User: The target is the saccharopine dehydrogenase NADP binding domain-containing protein from Myroides pelagicus, possibly one domain of it: MKDNILIIGGYDKVGRIISKHLTAAFAHKVIIAGRNFQKADALASELDHKAIAYSLDISNCTDIALLDKTKLVIMCIDQKDTAFAKLCIQKQVLYLDITANDLFIEQMALLDQEAIDN
The starting nanobody is: QVQLQESGGGLVQPGGSLRLSCAASGSVGIIANVGWYRQAPGKQREPVAISVDEDLMLYAEPVKGRFTISRDNAQNKVYLQMNSLKPEDTAVYYCWLTIIGEDRASWGQGTQVTVSS

Folding the sequences together gives this model.
């Protein structure tokens, strides 16, 4: 069952806002991930561990099991290629890249995620 | 109010194995996430293994393939099987869990694991 929300780079400025709002709506199902585990863990602790911190490098992503259990990936960092996005599409993971659309990010944070999902 | 008690720590030689247990008692509701953190002297606490649910387990890179987290929700217990132990695994290991509807995670008091020849 795909239940989890994976937020790549979800501990920096804009990603923090998204992580906090989605964790409030989907407690225990938000995974805050990236190369800077310390920042992810600090945010998870700030959220009373209602979100999960995880170390993930998308340039070397081999976490197939994680994506098999993930319904939505929110990408908050710039990417050099499309390999990770293609993997998400291949695994039928909803994929949202927010690096160029601050207004959409704010609107998504205000909306109930269940109303957006299929 | 949930109380967590770890056990199973101790001294072990490199290459050895230990199994940590964490028993939850008190007003234990529906357990959501469970996990293990560790803290070595002079370092920040770091995650070791997290059971997101019964089907998804996440592990820190240094322990992948060597450690296995499991849970027994019927008995309110969490386990960490630690194989192929290395000196850098020396730390105090803390279990934690979250309960649906509660504001805070619950933490154990920690159990010492020492890997030394």
């Amino acid at each position: 069952m795909k239940d989890n929300i994976l937020i790549i780079g979800g501990y920096d400025k804009v990603g923090r806002i998204i992580s906090k709002h989605l964790t409030a709506a989907f407690a225990h199902k938000v995974i805050i991930a990236g190369r800077n585990f310390q920042k992810a863990d600090a945010l998870a602790s700030e959220l009373d561990h209602k979100a999960i911190a995880y170390s993930l490098d998308i340039s070397n992503c081999t976490d197939i099991a994680l994506l098999d259990k993930t319904k939505l990936v929110i990408m908050c960092i710039d990417q050099k290629d499309t390999a990770f996005a293609k993997l998400c599409i291949q695994k039928q993971v909803l994929y949202l890249d927010i690096t160029a659309n601050d207004l959409f990010i704010e609107q998504m944070a205000l909306l109930d995620q269940e109303a957006i999902d299929n | 109010q949930v109380q967590l008690q770890e056990s199973g720590g101790g001294l072990v030689q490199p290459g050895g194995s230990l199994r940590l247990s964490c028993a939850a008692s008190g007003s234990v509701g529906i357990i959501a996430n469970v996990g293990w953190y560790r803290q070595a002297p002079g370092k920040q606490r770091e995650p070791v293994a997290i059971s997101v649910d019964e089907d998804l387990m996440l592990y820190a890179e240094p322990v992948k393939g060597r450690f296995t987290i499991s849970r027994d929700n019927a008995q309110n217990k969490v386990y960490l099987q630690m194989n192929s132990l290395k000196p850098e695994d020396t730390a105090v290991y803390y279990c934690w869990l979250t309960i649906i509807g509660e504001d805070r995670a619950s933490w154990g008091q920690g159990t010492q694991v020492t890997v030394s020849s």
Where do they meet?

Advisor: The site spans a target strand around Ile52 and Tyr54, loops bearing His28, Asp48, His49 and Lys50, and helices bearing Phe37, Asp41 and Lys69. The binder's CDR1 and CDR3 meet the loops, CDR2 covers the strand and Lys69, and the framework reaches Phe37 and Asp41. Numbering is sequential along each chain. All structures and outcomes here are model predictions, so experiments might show something different.

User: What does the binder mutation set Asp53Thr + Asp103Pro + Arg104Lys do?

Advisor: Asp53 in CDR2 grazes target Asn4; in CDR3, Asp103 brushes target Asp48 and Lys50, and Arg104 brushes Asp48. Predicted binding is much weaker. No reliable pose emerges, and the three effects cannot be separated.

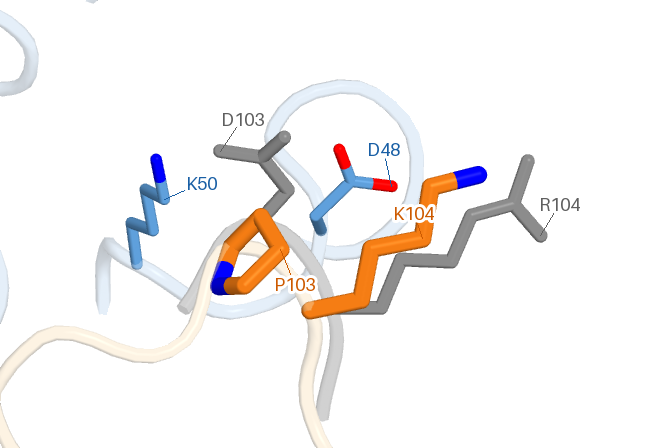
Asp103Pro and Arg104Lys are overlaid on the earlier pose near target Asp48 and Lys50, with old side chains gray, new ones orange and target residues blue. These views use one predicted model apiece and draw its polar contacts as dashes; the text goes by what most predictions agree on, which may be fewer bonds.

User: And Leu56Arg?

Advisor: Leu56 in CDR2 rests against target Leu66 and Lys69. Predicted affinity is far lower. The pose is uncertain, but a positive charge probably suits neither neighbor.

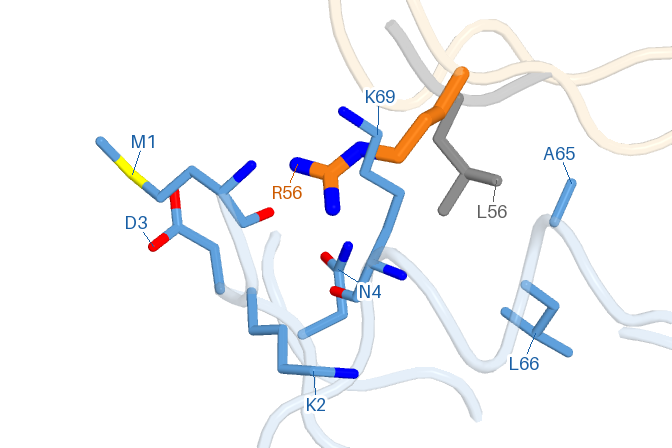
Leu56Arg is overlaid on the earlier pose near target Leu66 and Lys69.

User: What about Asn33Phe + Asp103His?

Advisor: Asn33 in CDR1 hydrogen-bonds to target His28 and touches Ile52, while Asp103 sits at the rim. The pair is predicted to be very damaging. With no dependable pose, lost hydrogen bonding is only a possible cause.

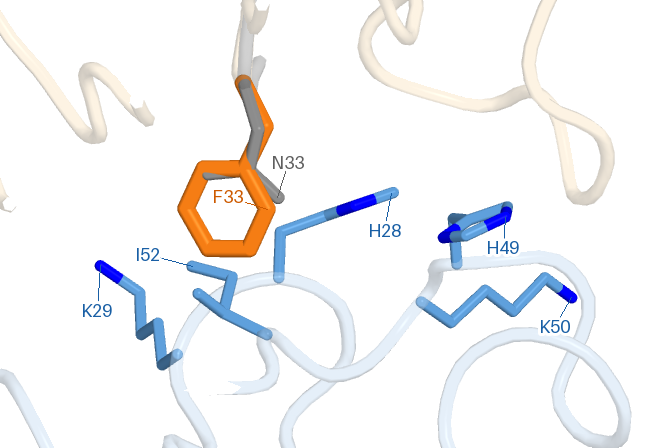
Asn33Phe is overlaid on the earlier pose near target His28 and Ile52.

User: Asp103Leu alone?

Advisor: The aspartate lies just within reach of target Asp48 and Lys50. Predicted binding is greatly reduced. The new contacts are unresolved, but a hydrophobic group may be a poor substitute for an acid near lysine.

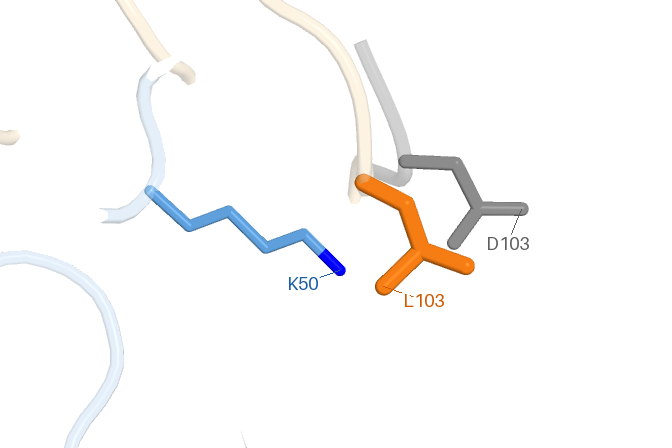
Asp103Leu is overlaid on the earlier pose near target Lys50.

User: How does Leu56Phe fare?

Advisor: This replaces the leucine against target Leu66 and Lys69, and the design is predicted to bind worse. Its placement is unclear; the ring may be too bulky.

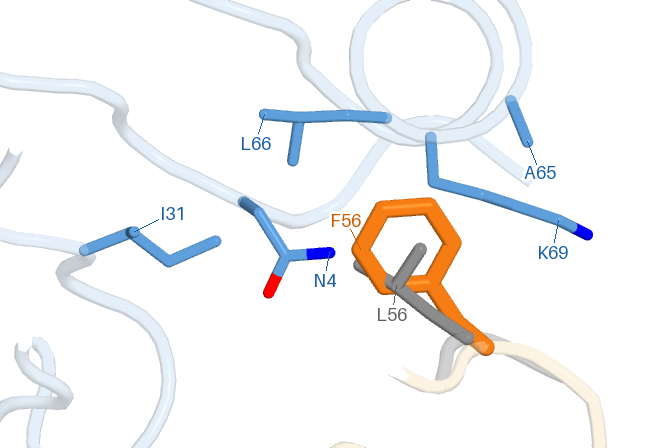
Leu56Phe is overlaid on the earlier pose near target Leu66 and Lys69.

User: And Asp103Pro by itself?

Advisor: The acid skirting target Asp48 and Lys50 is removed, and predicted affinity is lower. No pose is trustworthy, though the lost charge could again matter.

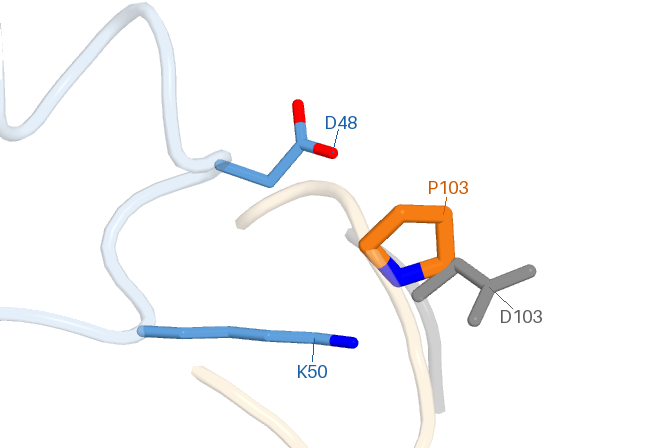
Asp103Pro is overlaid on the earlier pose near target Asp48 and Lys50.

User: What of Leu58Val + Thr98Asp + Arg104Ala?

Advisor: Leu58 in CDR2 contacts target Ile31 and Tyr54. Thr98 in CDR3 hydrogen-bonds to target His28 and touches His49, and Arg104 grazes target Asp48. Predicted binding is weaker, with no settled pose to show which mutation is responsible.

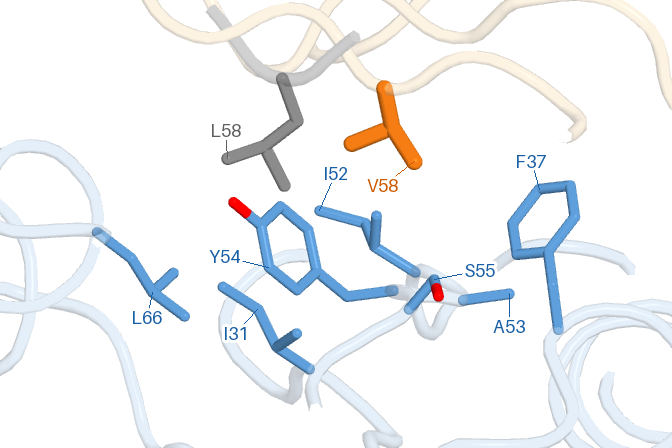
Leu58Val is shown near target Ile31, Phe37 and Tyr54.

User: Asn33Gly + Leu56Tyr?

Advisor: Asn33 bonds to target His28, and Leu56 leans on target Leu66 and Lys69. This step is predicted to bind far worse. The geometry is uncertain; either the missing amide or the larger ring could contribute.

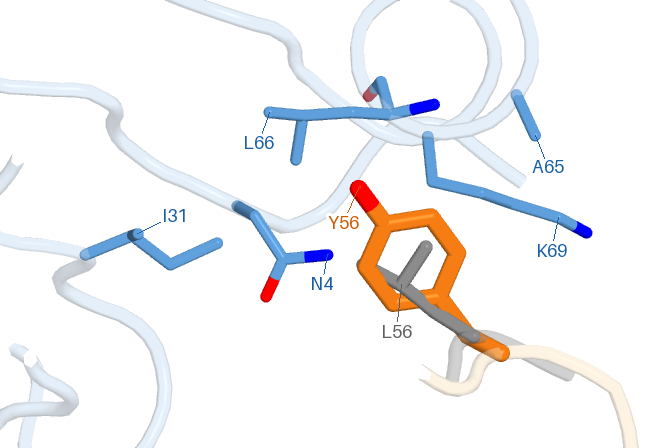
Leu56Tyr is overlaid on the earlier pose near target Leu66 and Lys69.

User: What happens with Leu56Val?

Advisor: The side chain meeting target Leu66 and Lys69 gets shorter, and predicted binding is sharply reduced, without a reliable pose. Since arginine and phenylalanine also fare poorly, leucine's shape seems to matter beyond its hydrophobicity.

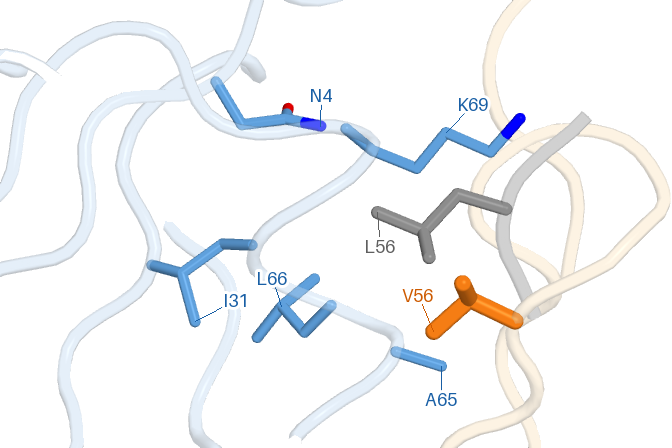
Leu56Val is shown near target Leu66 and Lys69.

User: And Ala32Leu + Asp103Asn + Ala105Gln?

Advisor: Ala32 in CDR1 touches target His28, Asp103 borders target Lys50, and Ala105 in CDR3 touches target His49. Predicted affinity is much lower. Crowding or lost charge might explain it, but the pose is unresolved.

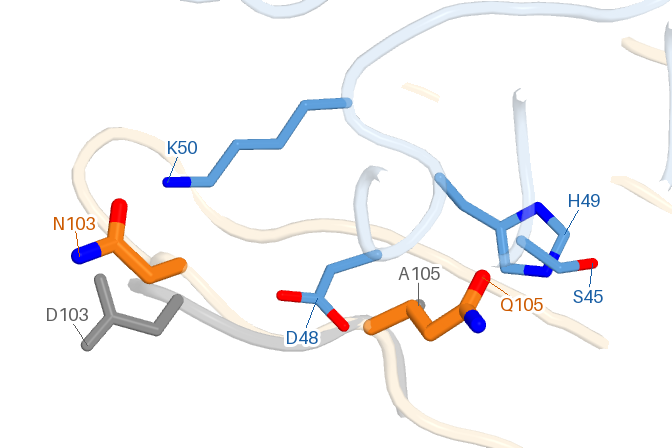
Asp103Asn and Ala105Gln are overlaid on the earlier pose near target Asp48, His49 and Lys50.

User: What about Leu58Asp + Asp103Glu + Arg104Lys?

Advisor: Leu58 lies against target Ile31 and Tyr54, while the other two skim the target's Asp48 loop. Predicted binding is much stronger, and this replaces the starting design as the baseline.

Asp58 hydrogen-bonds to the backbone and side chain of target Ser55 and contacts Phe37 and Tyr54. Glu103 forms a salt bridge with target Lys50, probably through its longer reach, while Lys104 only grazes target Asp48. Elsewhere, binder Ile50, Asp53 and Leu56 gain contact with target Phe37, Lys69 and Tyr54 respectively, and Asn33 loses its packing and backbone bond with target His28. The new polar pairings plausibly help, though no mutation is isolated.

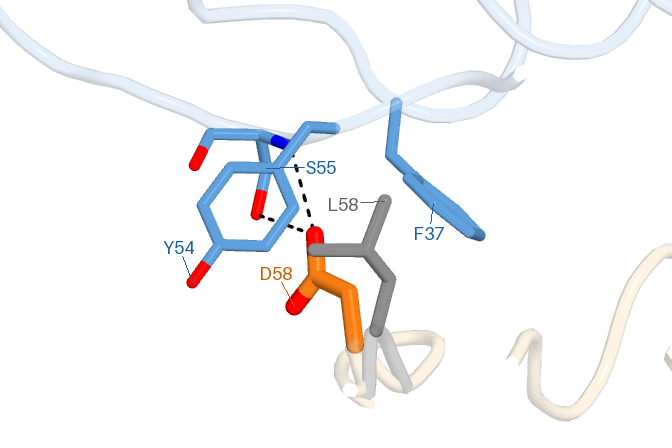
Leu58Asp is shown near target Phe37, Tyr54 and Ser55, with the old binder overlaid on the new pose.

User: Ser51Asp?

Advisor: Ser51 in CDR2 hardly reaches target Ile52. The mutation is predicted to be severely damaging and leaves no dependable pose. That faint contact does not explain the result.

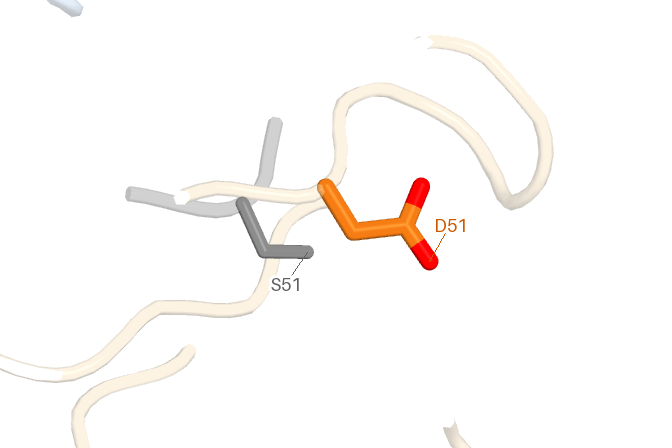
Ser51Asp is shown with no target residue close enough to draw.

User: What does Ala105Pro do?

Advisor: In the baseline, Ala105 only brushes target Asp48 and His49. Predicted binding is improved, so the proline stays. Both Pro105 and Lys104 now sit against target Asp48, perhaps because the ring steadies CDR3.

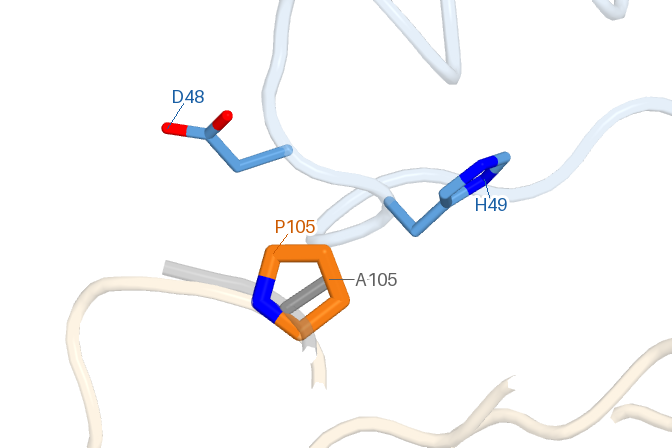
Ala105Pro is shown near target Asp48 and His49.

User: And Asn33Gln?

Advisor: Asn33 now hydrogen-bonds to the target's His49 backbone and touches Ile52. Predicted affinity is higher, making this the baseline. Gln33 bonds to the backbones of target His49 and Ala51, suggesting that extra length helps. Binder Pro47, Val52 and Pro105 add contacts, although Ile50 leaves target Ile52 and Thr98 loses its bond to target His28.

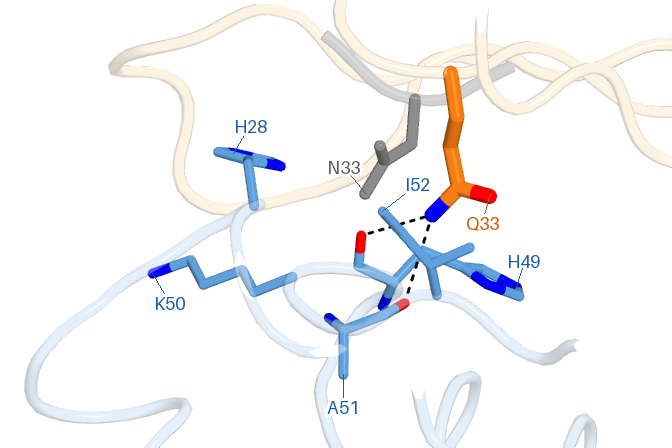
Asn33Gln is shown near target His49 and Ala51.

User: How about Gln33His + Ile50Val + Val52Lys?

Advisor: Gln33 holds those backbone bonds; in CDR2, Ile50 meets target Phe37, and Val52 meets target Ile52 and Tyr54. Predicted binding is far weaker. No clear pose results, but a charge on that hydrophobic patch could be costly.

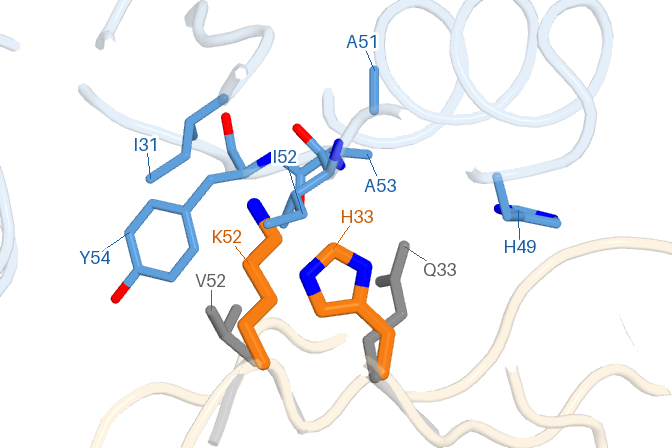
Val52Lys and Gln33His are overlaid on the earlier pose near target His49, Ile52 and Tyr54.

User: And Gln33His + Ile50Val?

Advisor: Again, Gln33 starts on the target's His49 and Ala51 backbone, and Ile50 on its Phe37. The pair is predicted to be advantageous and becomes the baseline, which implicates Val52Lys in the previous step.

His33 keeps the bond to target His49 and nestles against His28, Ala51 and Ile52. Val50 touches target Phe37 and Ile52. Binder Thr98 regains its bond to target His28, Lys64 bonds to target Ser55, and Leu56 reaches target Ala65, while Val52 and Pro105 each lose some contact. Histidine's combination of bonding and packing may help, but the credit cannot be divided.

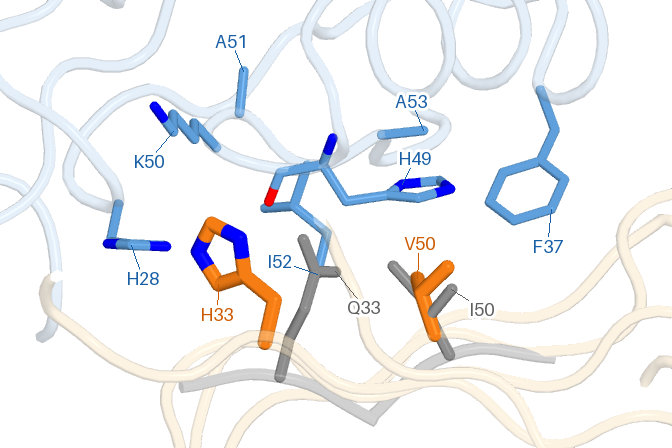
Gln33His and Ile50Val are shown near target His28, Phe37, His49 and Ile52.

User: Val52Met?

Advisor: Binder Val52 rests on target Ile52. Predicted binding is essentially unchanged, so valine stays. Methionine also reaches target Asn4 and Ile31, and CDR3 gains backbone bonds to target Lys50, while Leu56 leaves target Ala65. The added contacts bring no evident benefit.

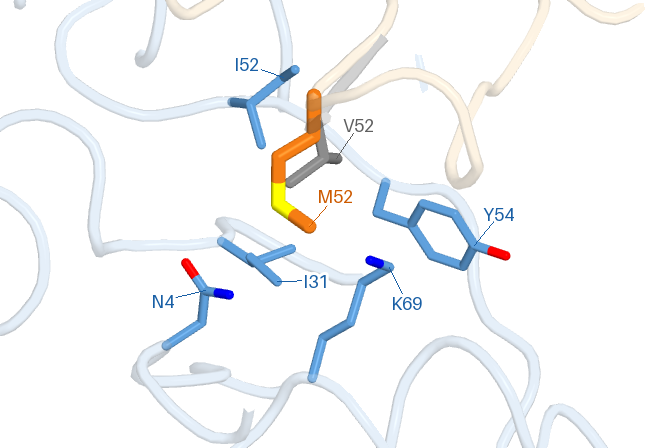
Val52Met is shown near target Asn4, Ile31 and Ile52.

User: And Asp55Arg?

Advisor: Asp55 in CDR2 forms a salt bridge with target Lys69. The reversal is predicted to be tolerated, with no clear gain, and the baseline stands. Arginine puts like charges close together, so the bridge probably contributes little, perhaps because binder Asp53 also pairs with that lysine.

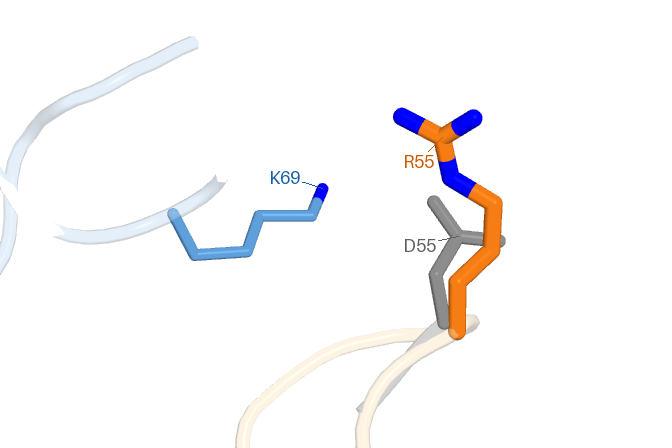
Asp55Arg is shown near target Lys69.

User: Which design is best overall?

Advisor: It carries Asn33His + Ile50Val + Leu58Asp + Asp103Glu + Arg104Lys + Ala105Pro, has a confidently modelled interface, and is predicted to bind far better than the start: QVQLQESGGGLVQPGGSLRLSCAASGSVGIIAHVGWYRQAPGKQREPVAVSVDEDLMDYAEPVKGRFTISRDNAQNKVYLQMNSLKPEDTAVYYCWLTIIGEEKPSWGQGTQVTVSS

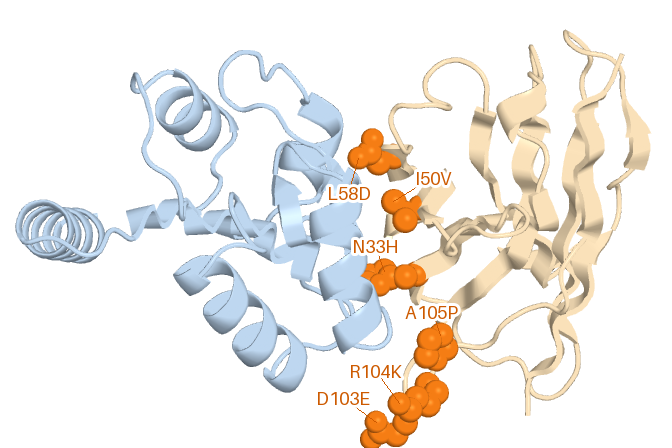
The final complex shows the target pale blue, the binder pale orange and the mutated side chains as orange spheres.

User: What does this target want from a binder?

Advisor: The predictions favor hydrophobic CDR2 side chains over target Phe37, Ile52, Tyr54 and Leu66: valine at binder position 50, valine or methionine at 52, and leucine at 56. At 33 they favor histidine or glutamine bonding to the target's His49 backbone, and at 105 a proline beside target Asp48. Acids at 58 and 103, facing target Ser55 and Lys50, are favored as a set with Lys104. The charge at 55 appears flexible.

They argue against lysine at 52, aspartate at 51, arginine, phenylalanine or valine at 56, and removing the acid at 103.